The target is an ester cyclase from Actinomycetota.

Target sequence: MSEDNKRLVRRALEEMYGQGDVALADEVVHADFVDHEPGHPSGPTGAESVKQTVQRLRSSFGDLRFDVQDEIAEGDKVVQRVIMSGRHTGPLMGSEPTGREFAVRHVYIWRIAEGKIVEHWGIRDDLGHLHQLGLLGASG

Starting nanobody, numbered sequentially along the chain: EVQLVESGGGLVQAGGSLRLSCVASGITLSGSLTAWYRQPPGNERDWVATIKDGTTYYADSVKGRFTVSRDNAKNTLYLQMNSLEPEDTATYYCWDYNGDIWGQGTLVTVSS

A model of the two together, with the target as the first chain:
């Protein structure tokens, strides 16, 4: 149901992505999972896709946190309005870590099938993120 | 295989123009944040221009002279460089944020 779907994606976002609990992916991610992020490289599906994304995020950012601001469910989809925050503690774009904190607004859309996450779309403020880190010519 | 390939570099006289291309394969550039950087001889890589969702951004040193654009049908990023100066001499690279991937670079030399 819609409430079960909200709980599933909230748990996935906060625990799996936010806290790095990649073992959770084997439980909550559908074998056919596909991430439709623009510019996403060809790569694995299912739980491995999620594990690679978590690893990439955590290799660059410490104190990573996803604060859900609003959550709407209809049919097999859940939409989350989210603030992603953290600190630039590892390499990104070949740059040394800047130590700068960031907080950017994202929207995530999840599709649920058979009680598992099967698709993801993200609308991300990538430009704002890089601007806050001083990596887009507007250095502080 | 994910790959970005730059082309269009070369030798040009000051005041001239050049158009660089960056063709992507294995990823889709549409909707992504993609950018041009340049590395002058013996120096660090500097940001030049970015495009995301049709919005463009430029370093102060190239604003008004360079134009970044993207042809989604060809999965290709462009950099139109006008009013070139010797200080624009560098190897130019394209880069994609989601892939965190660089091209091999294309050398632009601007003679006085």
């Amino acid at each position: 149901m819609s409430e079960d779907n909200k709980r599933l994606v909230r748990r996935a976002l906060e625990e799996m992505y936010g806290q790095g609990d990649v073992a959770l992916a084997d439980e909550v991610v559908h074998a056919d999972f596909v991430d439709h992020e623009p510019g996403h490289p060809s790569g694995p599906t299912g739980a491995e896709s999620v594990k690679q994304t978590v690893q990439r995020l955590r290799s660059s950012f410490g104190d990573l946190r996803f604060d859900v601001q609003d959550e709407i469910a209809e049919g097999d989809k859940v939409v989350q309005r989210v603030i992603m925050s953290g600190r630039h503690t590892g390499p990104l774009m070949g740059s040394e870590p800047t130590g700068r904190e960031f907080a950017v607004r994202h929207v995530y859309i999840w599709r649920i099938a058979e009680g598992k996450i099967v698709e993801h779309w993200g609308i991300r403020d990538d430009l704002g993120h890089l601007h806050q880190l001083g990596l887009l010519g507007a250095s502080g | 295989e994910v790959q970005l390939v730059e082309s269009g570099g070369g030798l040009v006289q000051a005041g001239g123009s050049l158009r660089l291309s960056c063709v992507a394969s294995g990823i889709t550039l549409s909707g992504s944040l993609t950018a041009w950087y340049r590395q002058p001889p013996g120096n660090e890589r500097d940001w030049v221009a970015t495009i995301k969702d049709g919005t463009t951004y430029y370093a102060d040193s190239v604003k008004g002279r360079f134009t970044v654009s993207r042809d989604n049908a060809k999965n290709t990023l462009y950099l139109q460089m006008n009013s070139l100066e010797p200080e624009d001499t560098a190897t130019y690279y394209c880069w994609d944020y989601n892939g965190d991937i660089w091209g091999q670079g294309t050398l632009v030399t601007v003679s006085s």

All structures and effects on binding described here are computed, not measured.

## Trial 1: I27L/T50S/Y97L

What does I27L/T50S/Y97L do to the starting nanobody? Its Ile27 (CDR1) rests on the target's Gly39 and its Thr50 (CDR2) on Leu136, while Tyr97 (CDR3) lies against Asp126 and Leu130 and hydrogen-bonds to His129. The variant ranks far lower. No reliable pose emerges, and no single substitution can be blamed.

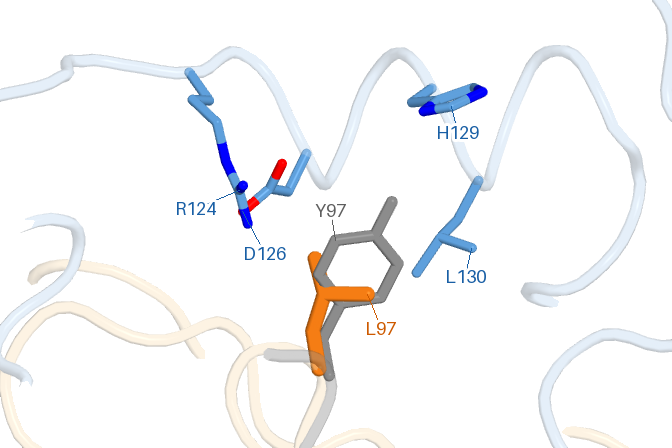
Y97L beside target Asp126, His129 and Leu130, with the old side chain gray, the new one orange and target residues blue. Only one of the repeated predictions is pictured each time, with dashes for its possible hydrogen bonds; the text goes by what most predictions agree on, which may be fewer bonds.

## Trial 2: I27N

Can I27N put a polar amide where Ile27 meets the target's Gly39? It is predicted to be very damaging, leaving the binding mode uncertain. This spot probably needs a nonpolar side chain against the target's loop.

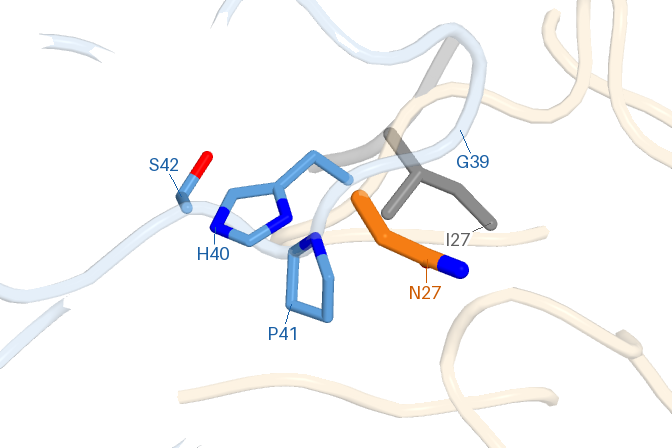
I27N near target Gly39, His40, Pro41 and Ser42.

## Trial 3: Y97T

What if Y97T shortens the side chain that reaches target Asp126, His129 and Leu130? The predicted loss is large, and the nanobody cannot be placed with confidence. Threonine keeps a hydroxyl but presumably cannot cover the helical surface as a ring does.

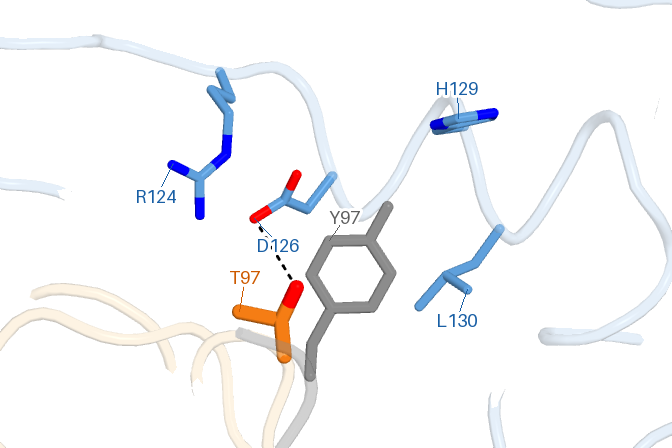
Y97T with target Asp126, His129 and Leu130.

## Trial 4: K52D/Y97L/N98G

How does K52D/Y97L/N98G fare? Besides removing the Tyr97 ring, it replaces Lys52 (CDR2), salt-bridged to target Asp126, and Asn98 (CDR3), which touches Gly39 and hydrogen-bonds to Arg124 and the Pro38 backbone. It ranks much lower, with no dependable pose. Any of the three changes could be responsible.

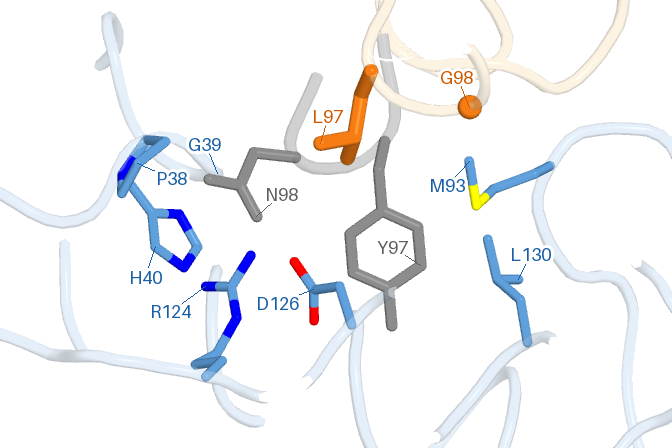
Y97L and N98G near target Pro38, Gly39, Arg124, Asp126 and Leu130.

## Trial 5: G26T/D96G/Y97F

What follows from G26T/D96G/Y97F? The backbone of Gly26 (CDR1) hydrogen-bonds to target Ser42, Asp96 (CDR3) grazes Gly39, and Tyr97 bonds to His129. The result is a predicted loss, with the pose unresolved. Swapping glycines in and out may reshape both binder loops, but the effects cannot be separated.

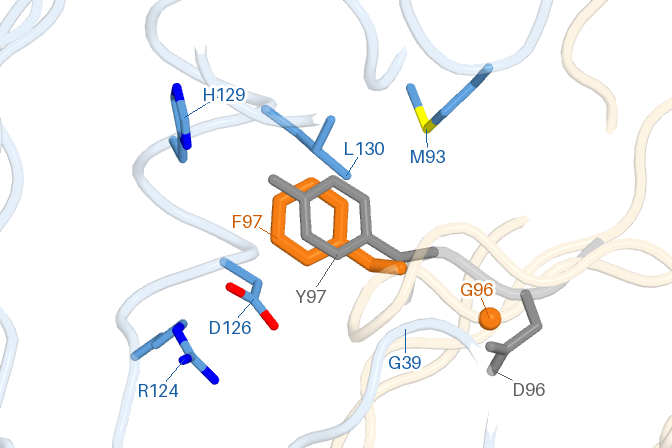
Y97F and D96G near target Gly39, Asp126, His129 and Leu130.

## Trial 6: N98H

Can histidine, through N98H, take over Asn98's bonds to target Pro38 and Arg124? This variant ranks far lower and has no trustworthy pose. The ring may fit poorly beside the target's loop.

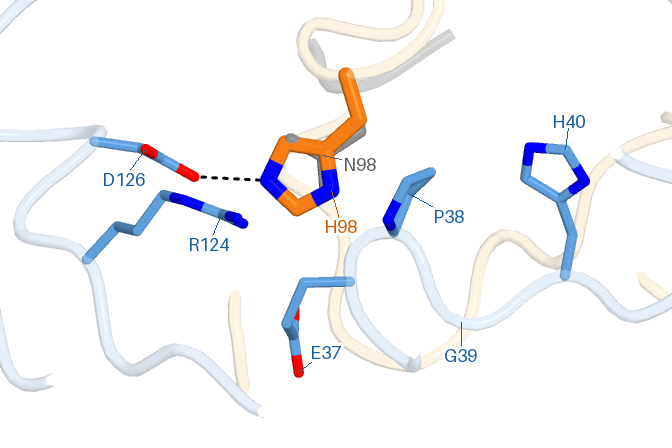
N98H with target Pro38, Gly39 and Arg124.

## Trial 7: K52R

What happens when K52R exchanges the lysine paired with target Asp126 for another positive residue? A large loss is predicted, and the complex becomes uncertain. Charge alone seems insufficient: arginine's broader tip may be hard to accommodate near the target's Arg124.

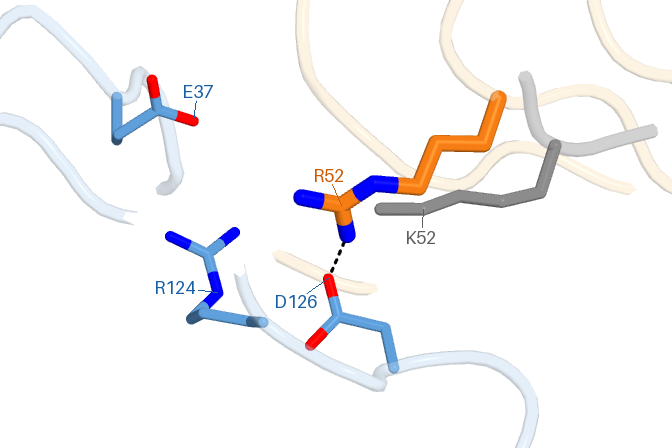
K52R near target Glu37, Arg124 and Asp126.

## Trial 8: K52E

And if K52E reverses the charge facing target Asp126? It is predicted to be highly damaging, without a convincing pose. Repulsion is plausible, though the arginine result suggests that lysine's shape matters too. The working design is still the starting sequence.

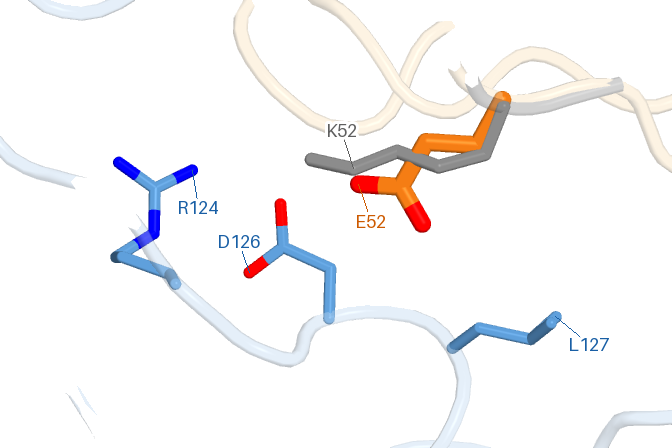
K52E laid onto the earlier design's pose, with target Arg124, Asp126 and Leu127.

## Trial 9: Y57I/N98V/G99W

What comes of Y57I/N98V/G99W? Tyr57 (CDR2) lies on target Leu127, Asn98 bonds to Pro38 and Arg124, and Gly99 (CDR3) only brushes Gly39. The variant ranks far higher and becomes the working design.

Trp99 now lies against the target's Pro41, Gln52 and Arg56 and hydrogen-bonds to the Gly39 backbone. Val98 gives up the asparagine's bonds but still touches Gly39, and its backbone bonds to Arg56. Ile57 scarcely reaches Leu127, which the binder's Thr55 now contacts. In the framework, Tyr37 gains a bond to the target's Ala138 backbone and Trp47 leaves Leu136. The surface buried by tryptophan is a plausible source of the gain, but none of the three substitutions is tested alone.

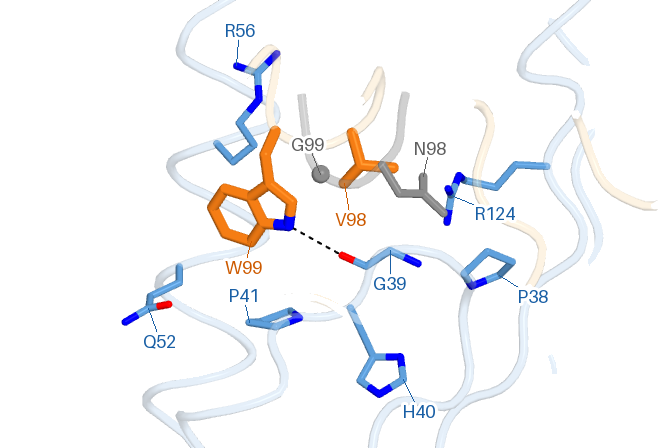
N98V and G99W with target Pro38, Gly39, Pro41, Gln52 and Arg56.

## Trial 10: Y97F

What does Y97F do by itself, removing the hydroxyl from the residue that bonds to target His129? It is predicted to be advantageous and is carried forward.

Phe97 loses the hydrogen bond but packs against Asp126, His129 and Leu130, and now Phe61 and Leu92 as well. This largely hydrophobic pocket probably prefers a plain ring. The loss in trial 5 may therefore reflect the accompanying substitutions or the earlier background.

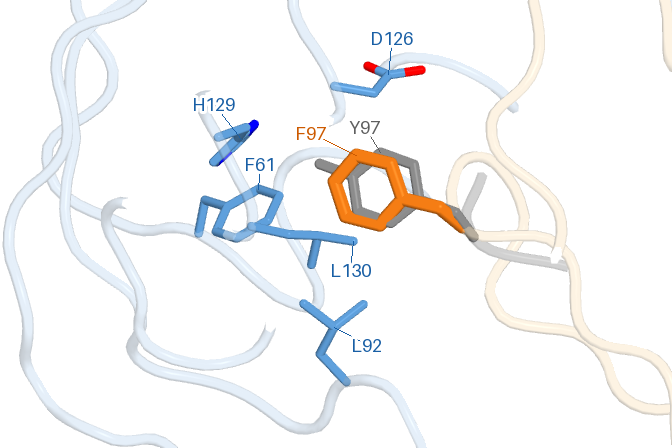
Y97F among target Phe61, Leu92, Asp126, His129 and Leu130.

## Trial 11: S32D

How does S32D affect a CDR1 position where serine only skims target Arg124? It brings a predicted gain and joins the working design.

Asp32 forms a salt bridge with Arg124, and the binder's Val2 and Ile27 pick up contact with His40. Pairing with the arginine's positive charge is the likely benefit.

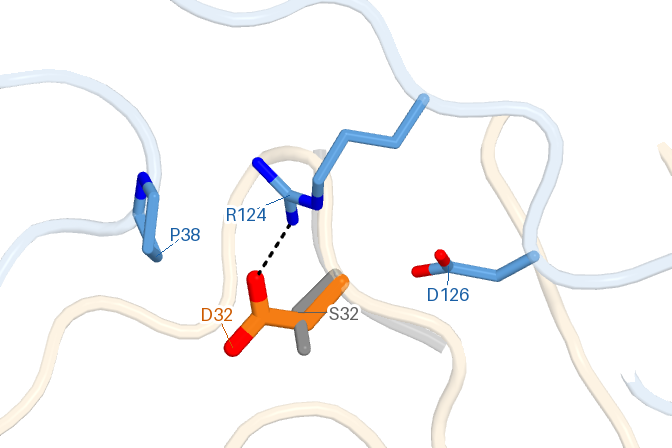
S32D with target Pro38, Arg124 and Asp126.

## Trial 12: D100G

What if D100G removes the CDR3 side chain that rests on target Leu92 and hydrogen-bonds to the Met93 backbone? The variant ranks far below the working design, with no secure pose. Glycine probably gives up an anchor and loosens CDR3.

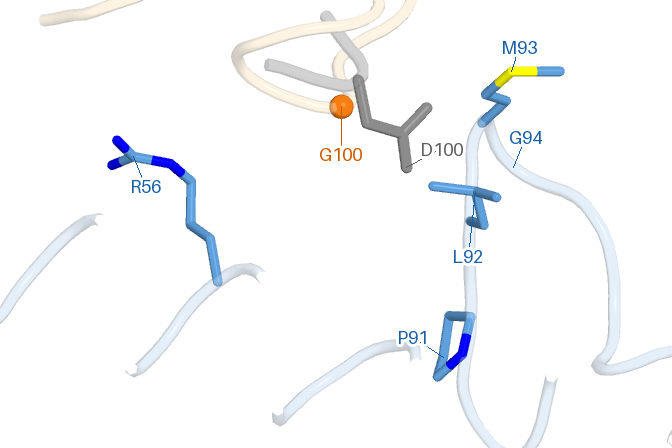
D100G beside target Pro91, Leu92, Met93 and Gly94.

## Trial 13: G31S

Is there room for G31S in CDR1, where the Gly31 backbone bonds to target Arg124? The substitution is predicted to be severely damaging, and the pose is in doubt. The contacts do not explain why, though the loop may need a conformation that favors glycine.

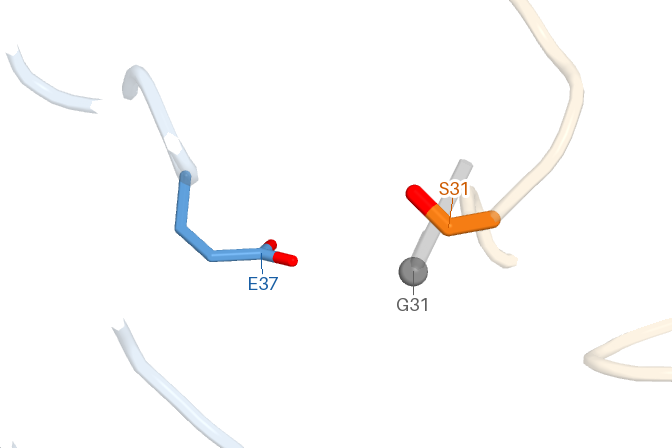
G31S near target Glu37.

## Trial 14: G26M/T28S/F97I

How does G26M/T28S/F97I compare? In CDR1, Gly26 and Thr28 make backbone bonds to target Ser42 and Gly39 respectively, while Phe97 fills the pocket between Leu92 and Leu130. A large predicted loss follows, without a reliable complex. Losing the ring could contribute, as could either CDR1 change.

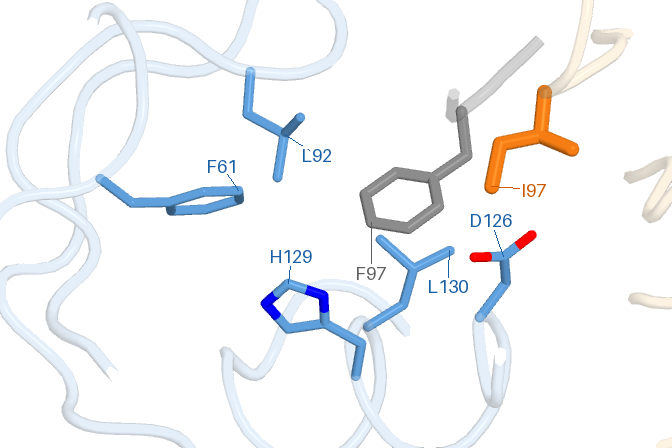
F97I among target Phe61, Leu92, His129 and Leu130.

## Trial 15: F97W

What does the larger ring of F97W do where Phe97 meets target Phe61, Leu92, Asp126, His129 and Leu130? It ranks lower, so phenylalanine stays.

Trp97 keeps those neighbors and adds a hydrogen bond to Asp126. Elsewhere, the binder's Ile27, Val98 and Trp99 gain contacts with Gly39, but Val2 and Ile27 leave His40, and Gly26 loses a bond to Ser42. The extra bulk may shift the nanobody, costing more than the new contacts return.

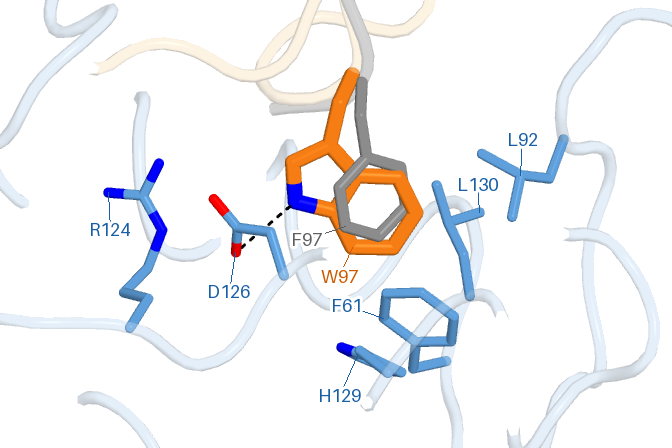
F97W among target Phe61, Leu92, Asp126, His129 and Leu130.

## Trial 16: F97Q

Can F97Q offer a flexible amide in place of the ring against target Phe61, Leu92 and Leu130? It ranks much lower, and no clear pose is found. Glutamine likely lacks the flat, nonpolar surface that suits this pocket.

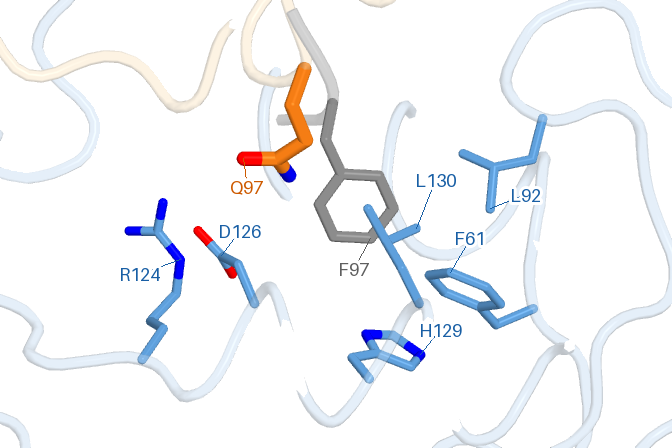
F97Q among target Phe61, Leu92, His129 and Leu130.

## The resulting design

The best design is the one from trial 11, carrying S32D/Y57I/Y97F/N98V/G99W. It ranks far higher than the start, and its interface is predicted with confidence.

Its sequence: EVQLVESGGGLVQAGGSLRLSCVASGITLSGDLTAWYRQPPGNERDWVATIKDGTTIYADSVKGRFTVSRDNAKNTLYLQMNSLEPEDTATYYCWDFVWDIWGQGTLVTVSS

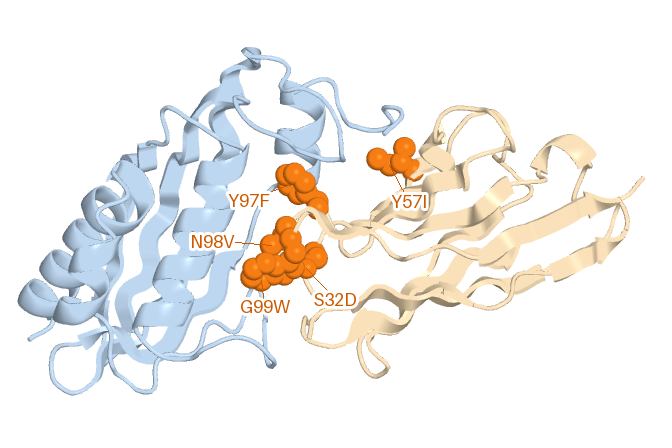
The whole final complex, with the target pale blue, the binder pale orange and side chains that differ from the start as orange spheres.

## What this target wants

The predictions favor a hydrophobic center. Phenylalanine at binder position 97 suits the pocket of target Phe61, Leu92, His129 and Leu130 better than tyrosine or tryptophan. Nearby, the binder's Leu33 covers Leu127 and Leu130, and its Tyr37, Trp95 and Trp102 meet Met93. Val98 and Trp99, favored as a set with Ile57, lie against the target's Pro38 and Arg56.

Around this center, they favor specific polar partners: aspartate at binder position 32 for target Arg124, and at 100 for the Met93 backbone. Lysine is preferred at 52, although in the final model it bonds to the Arg124 backbone, close to that residue's like charge, and packs on Asp126 and Leu127 without its original salt bridge. CDR1 holds the target's loop from Gly39 to Ser42 through the Gly26 and Thr28 backbones and a nonpolar Ile27.

The predictions argue against nonaromatic residues at binder position 97, arginine or an acid at 52, asparagine at 27, serine at 31, histidine at 98 and glycine at 100.